Designing a nanobody against a GYD family protein

The site on this GYD family protein from Cupriavidus sp. USMAHM13 mixes hydrophobic side chains with acidic and basic ones. A binder has to cover the greasy surface while compensating any charged group that it takes out of water.

The target sequence was: MPTFIMLTRLNPDAVRSPSGLEQLEREAMKRVRQECPDVKWLNSYAVLGPCDYLDVFTASDIETAARVSTLIRTFGHAQTEIWTATEWDRFKEIVRTLPGPG

The starting nanobody, numbered sequentially and not by an antibody scheme, was: QVQLVESGGGLVQAGGSLRLSCAASGSLLGARYVGWYRQAPGKQREVVATSYLLRYTYYADSVKGRFTISRDNDKNTVDLQMNNLKPEDTADYYCRALRLGFAEDPADYWGQGTQVTVSS

Every structure and outcome here came from computational prediction, not from measurement. Each round edited the best design so far, called the working design.

Round 1 made F102->N in CDR3, where phenylalanine lay against the target's M6, M29, V32, W41 and I72. The computed effect on binding was strongly negative. The variant could not be placed reliably, probably because a small polar amide cannot fill that hydrophobic pocket.

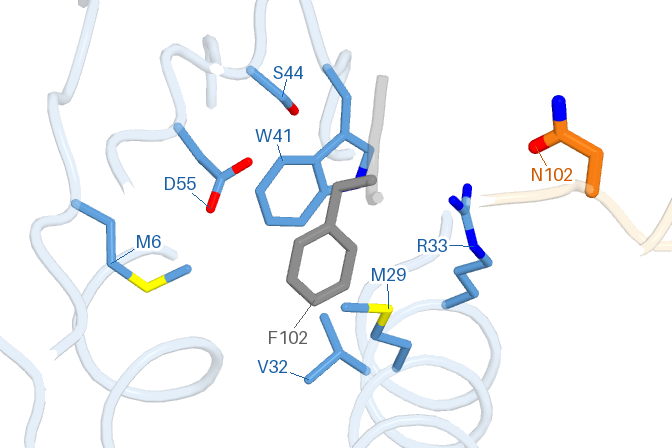
F102->N laid onto the earlier pose, with the old side chain gray, the new one orange and target residues, including M6, M29 and W41, blue. Only one of the repeated predictions is pictured each time, with dashes for its possible hydrogen bonds; the description keeps to bonds found in a majority of the models.

Round 2 made Y56->E in CDR2, replacing a tyrosine that touched target V15 and hydrogen-bonded to target D52. Carrying it, the binder was predicted to attach far less firmly. No dependable pose emerged, and repulsion between the glutamate and D52 was a likely cause.

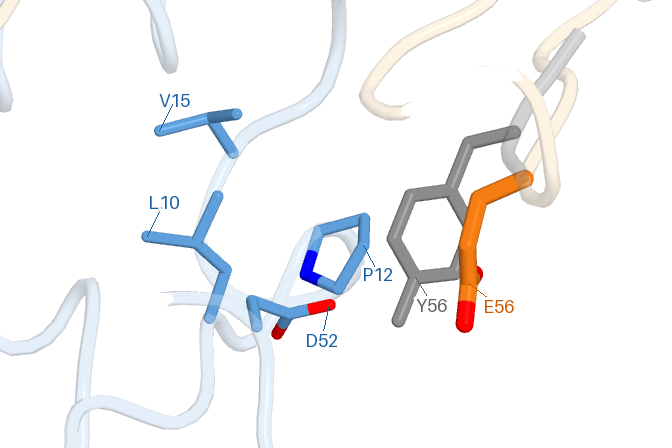
Y56->E beside target L10, P12, V15 and D52.

Round 3 combined L29->A in CDR1 with G101->T and D105->E in CDR3. Only G101 had a steady contact, a backbone hydrogen bond to target R33. With these edits, predicted affinity rose sharply, and all three entered the working design. T101 kept the backbone bond, E105 formed a salt bridge with R33, and binder P106 settled against target R26. Glutamate's longer reach plausibly helped, although no edit was tested alone.

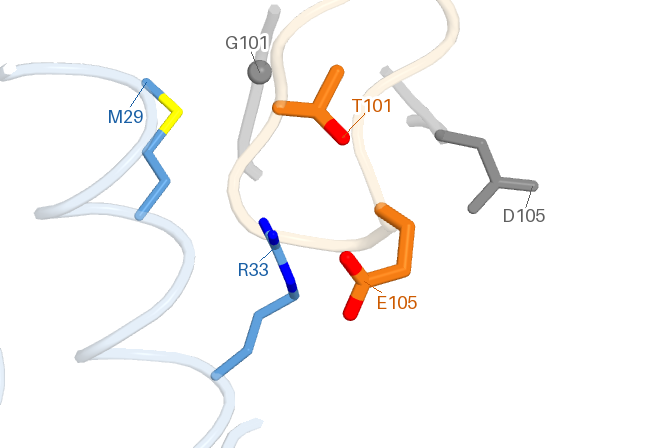
G101->T and D105->E beside target M29 and R33.

Round 4 made Y33->R in CDR1, L53->G in CDR2 and A103->M in CDR3, whose original residues touched target E22, Y53 and W41, respectively. The prediction was a large regression from the working design. The binding geometry was uncertain, so no contact could explain the loss.

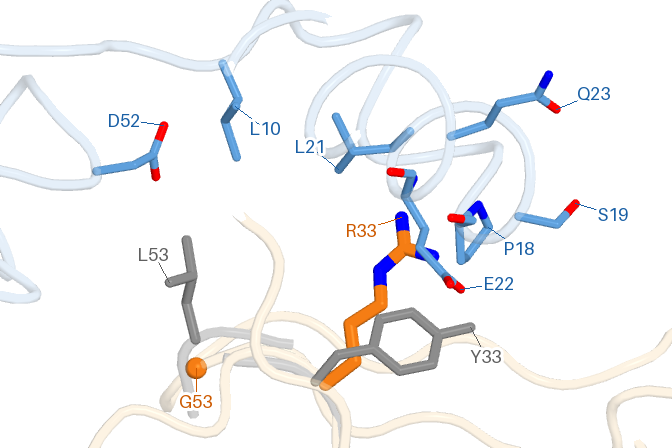
Y33->R and L53->G laid onto the earlier pose, near target L21, E22 and D52.

Round 5 made L100->S in CDR3, where leucine rested on E25, R26 and M29 of a target helix. The modelled variant looked like a much worse binder. Serine only grazed R26 and M29, which suggested that covering this stretch of helix takes a larger nonpolar side chain.

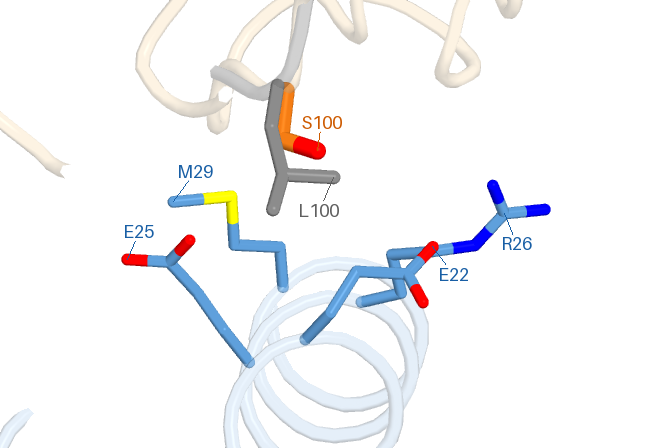
L100->S beside target E25, R26 and M29.

Round 6 combined R32->K, R55->Y and L100->A. In CDR1, R32 paired with target E25. In CDR2, R55 paired with target D52 and hydrogen-bonded to the backbone of target V47, G49 and C51, while L100 covered the helix. Against the working design, the variant ranked far lower for predicted binding. Lysine kept its salt bridge, but tyrosine lost the backbone bonds and held D52 by just a hydrogen bond, and alanine scarcely reached target M29. Either of the latter two edits could have been costly.

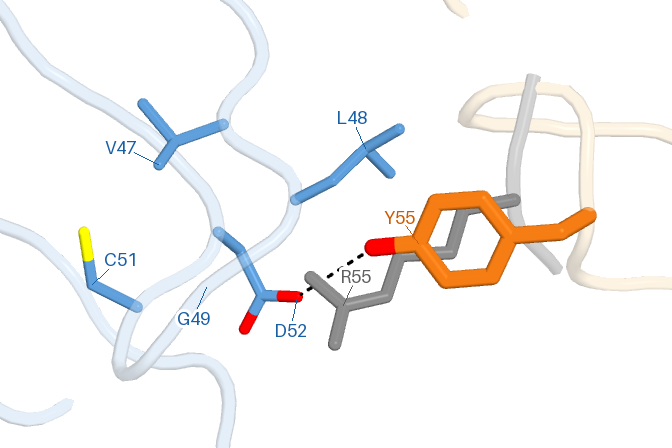
R55->Y beside target V47, G49, C51 and D52.

Round 7 made Y56->R, again replacing the tyrosine on target V15 and D52. The computed effect was roughly flat, and the working design kept tyrosine. Arginine leaned on target P12 instead, binder R55 lost its salt bridge, and binder T50 and Y52 gained contact with target P18. Gains and losses may have cancelled, so a ring did not seem essential here.

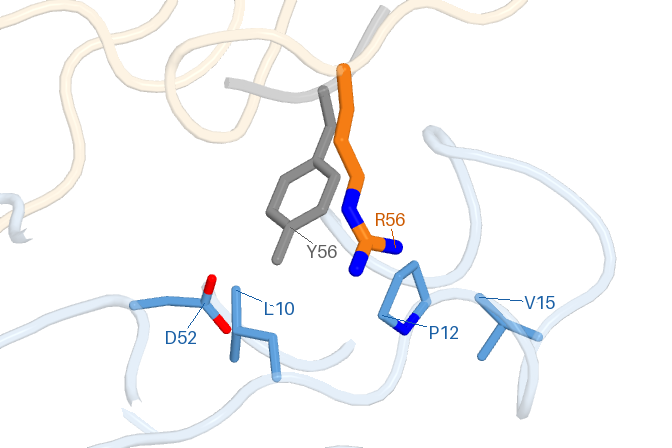
Y56->R beside target P12, V15 and D52.

Round 8 made P106->L in CDR3, where proline lay against target R26. With leucine, the binder was expected to hold much less firmly. The R26 contact survived, while binder Y52 lost its contact with target L10 and its hydrogen bond to target E25. The local contacts did not explain the loss, though proline's rigidity may have supported the loop.

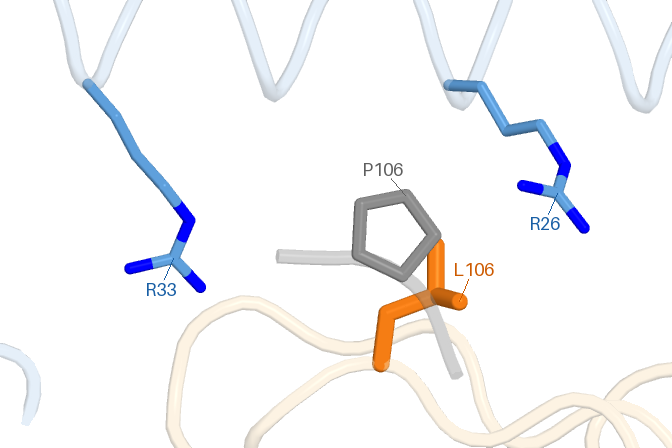
P106->L beside target R26 and R33.

Round 9 combined Y33->R, Y52->F and L98->W. Y33 touched target E22, Y52 in CDR2 touched target L10 and L21 and hydrogen-bonded to E25, and L98 in CDR3 touched target E22 and R26. With all three, predicted affinity fell steeply. The new arginine paired with E22, but phenylalanine lacked the bond to E25 and tryptophan only brushed R26. Those losses may have outweighed the added salt bridge.

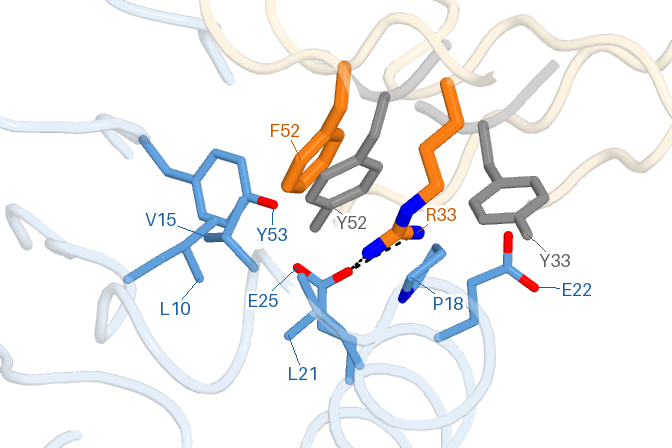
Y52->F and Y33->R beside target L10, L21, E22 and E25.

Round 10 made T50->N in CDR2, where threonine lightly touched target P18. The modelled result was a step back from the working design. Asparagine found no steady partner, and binder Y52 lost its L10 contact and E25 hydrogen bond on the target, so the harm may have been indirect.

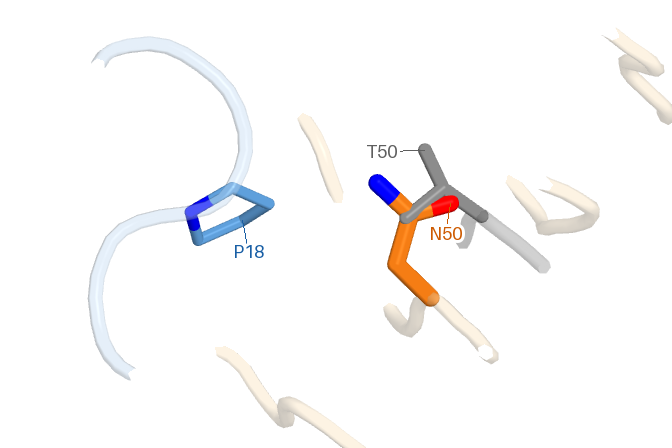
T50->N beside target P18.

Round 11 made Y33->K, replacing the ring that rested on target E22. In the prediction it looked like a better binder, and K33 joined the working design. Lysine formed a salt bridge with E22 and a hydrogen bond to the backbone of target P18, while binder Y56 gained contact with target L10. Its flexible, positively charged side chain probably suited both polar partners. Arginine had been tried here only alongside other edits, so the two could not be compared fairly.

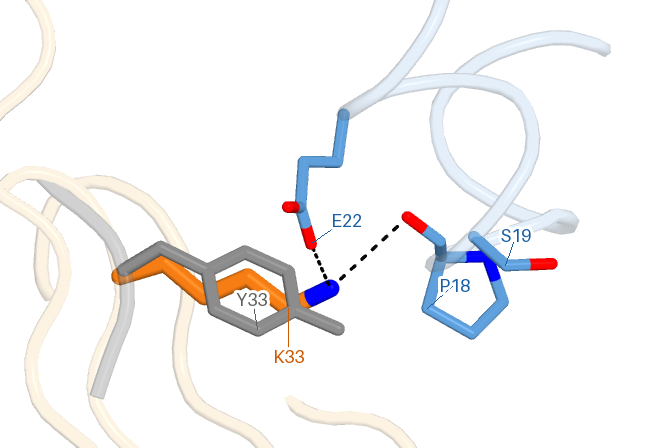
Y33->K beside target P18, S19 and E22.

Round 12 combined Y52->D, Y56->S and R96->V. The tyrosines covered target L10, V15 and L21 and hydrogen-bonded to target E25 and D52, while R96 in CDR3 paired with target E22. The variant ranked far below the working design in predicted binding. It had no trustworthy pose, plausibly because it shed nonpolar surface and brought a more negative face to an acidic patch.

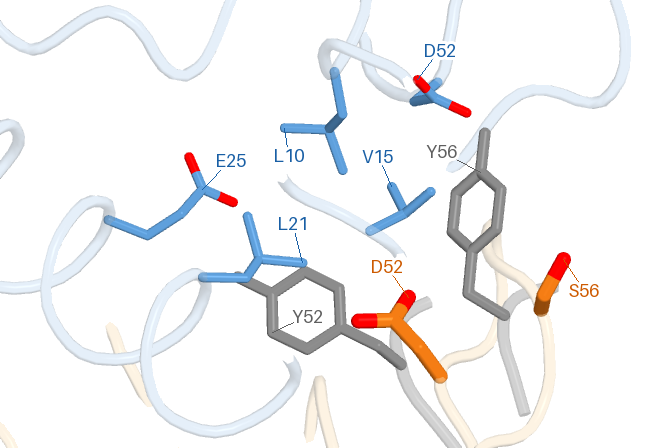
Y52->D and Y56->S laid onto the earlier pose, near target L10, E25 and D52.

Round 13 made K33->L, Y58->N and A103->D. K33 bonded to target E22 and P18, Y58 in CDR2 lay on P18, and A103 touched target W41. The computed effect on binding was heavily negative. The complex could not be modelled with confidence. A lost charge pair, a lost ring and an acid beside tryptophan were all possible causes.

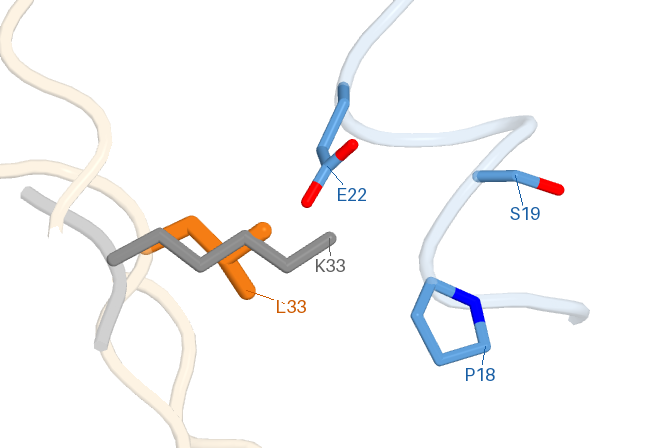
K33->L beside target P18, S19 and E22.

Round 14 made F102->W, where phenylalanine contacted target M6, M29, V32, W41, D55 and I72. Carrying tryptophan, the binder was predicted to attach less firmly. The indole kept those contacts and added a hydrogen bond to D55, but binder L100 lost touch with target E25. The larger ring may have crowded the pocket and shifted the loop.

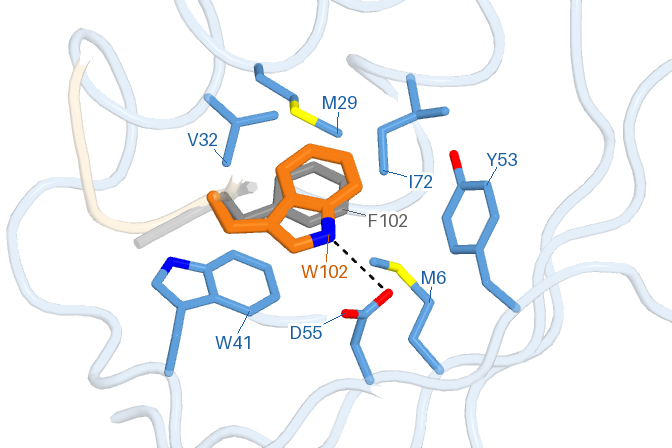
F102->W among target M6, M29, W41, D55 and I72.

Round 15 made R32->E, where arginine paired with target E25 and lay against target M29 and Y53. With the charge reversed, expected affinity dropped sharply. Glutamate sat close to E25, probably turning attraction into repulsion, and binder F102 lost some of its pocket contacts.

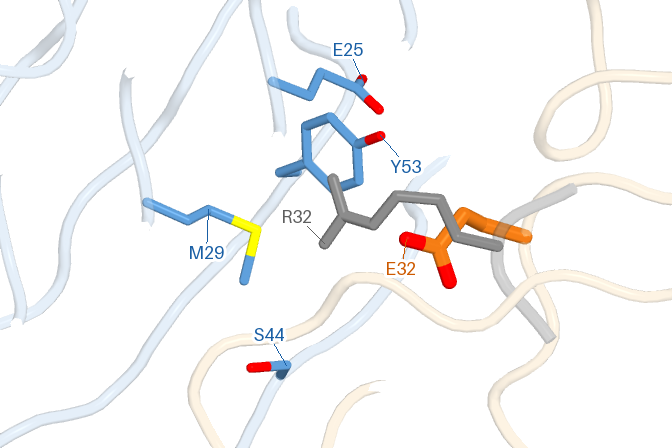
R32->E beside target E25, M29 and Y53.

Round 16 combined Y56->H, E105->R and D108->W. Y56 touched target L10, V15 and D52, while E105 and D108 in CDR3 paired with target R33 and R26, respectively. The prediction was a major regression, with no reliable binding geometry. Removing both acidic partners of those arginines was a plausible cause, although histidine's share was unknown.

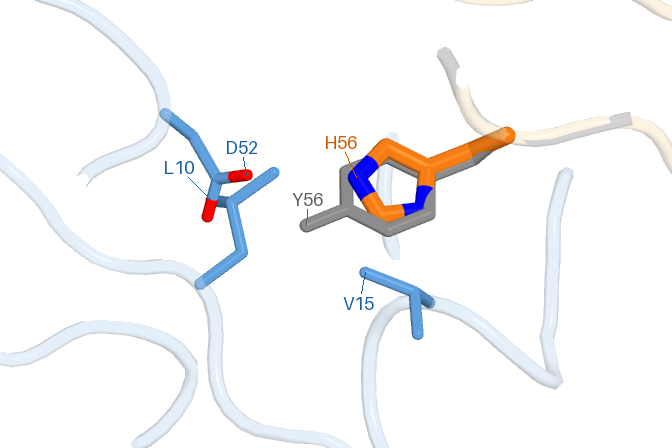
Y56->H laid onto the earlier pose, near target L10, V15 and D52.

Round 17 made Y52->F alone, where tyrosine lay on target L10, L21 and E25 and hydrogen-bonded to E25. The modelled variant looked like a worse binder. Phenylalanine touched the same residues without the hydrogen bond, which suggested that the hydroxyl itself contributed.

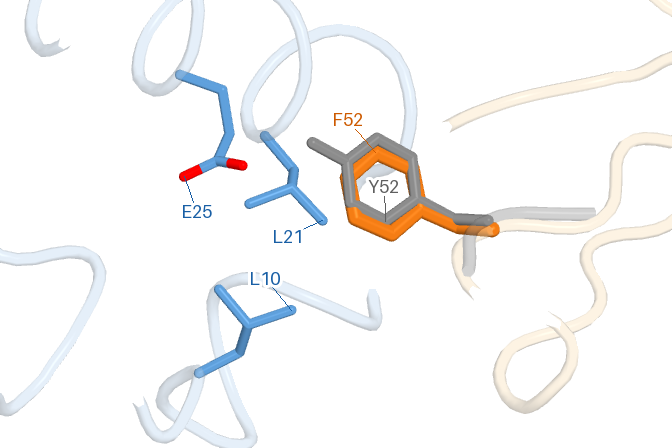
Y52->F beside target L10, L21 and E25.

Round 18 combined Y58->W, L98->Y and F102->M, whose original residues touched target P18, target E22 and the hydrophobic pocket, respectively. Beside the working design, it ranked much lower for computed binding. W58 hydrogen-bonded to the backbone of target R16, and Y98 to target R26, but M102 no longer reached target M6, V32 or D55. An underfilled pocket may have cost more than the new bonds returned.

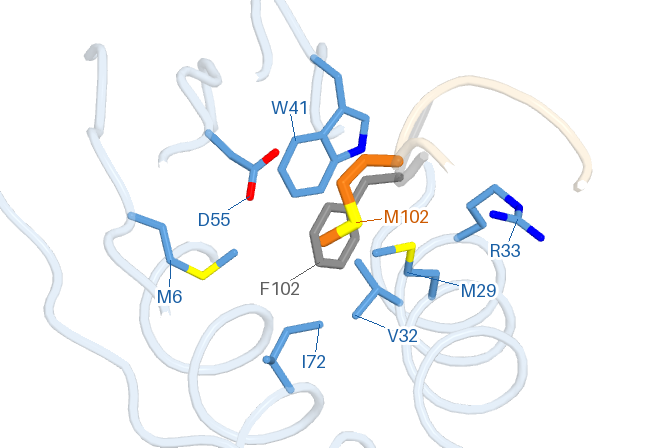
F102->M among target M6, M29, V32, W41 and I72.

Round 19 made L53->Y, L100->F and A103->M, enlarging residues that touched the target's Y53, its helix around R26, and its W41. The computed effect on binding was strongly negative. Those contacts all persisted, with the new tyrosine also reaching target L10 and E25, and methionine target L42 and N43. The contacts did not explain the result, though crowding was possible.

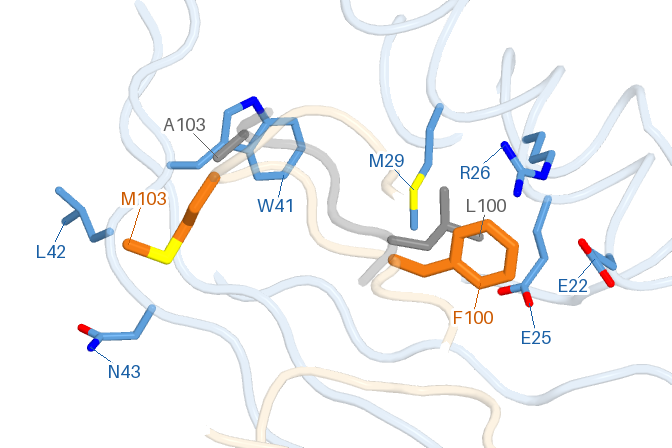
L100->F and A103->M beside target R26, M29, W41 and N43.

The best design overall carried L29->A, Y33->K, G101->T and D105->E, and was predicted to bind far better than the start.

Its sequence was: QVQLVESGGGLVQAGGSLRLSCAASGSLAGARKVGWYRQAPGKQREVVATSYLLRYTYYADSVKGRFTISRDNDKNTVDLQMNNLKPEDTADYYCRALRLTFAEEPADYWGQGTQVTVSS

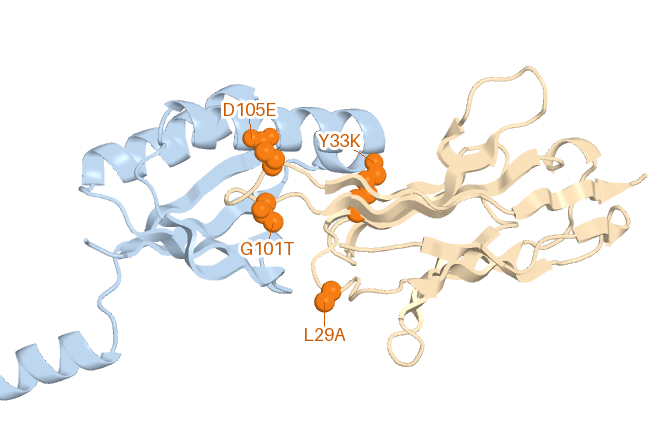
The final complex, with the target pale blue, the binder pale orange and side chains that differ from the start as orange spheres.

The predictions favored a binder with closely fitted nonpolar residues in CDR3: phenylalanine at 102 in the pocket around target M29 and W41, leucine at 100 across the helix, and proline at 106. In CDR2 they favored threonine at 50 and tyrosine at 52, whose ring covered target leucines while its hydroxyl reached target E25. Position 56 accepted tyrosine or arginine.

They also favored complementary charges, with arginine at 32 facing target E25 and lysine at 33 facing target E22. Binder R55 and R96 against target D52 and E22, and binder E105 and D108 against target R33 and R26, fitted that pattern, although they were only changed in combinations. The predictions disfavored acids at 32 or 56, small polar residues at 100 or 102, and a larger ring at 102, even when it added a hydrogen bond.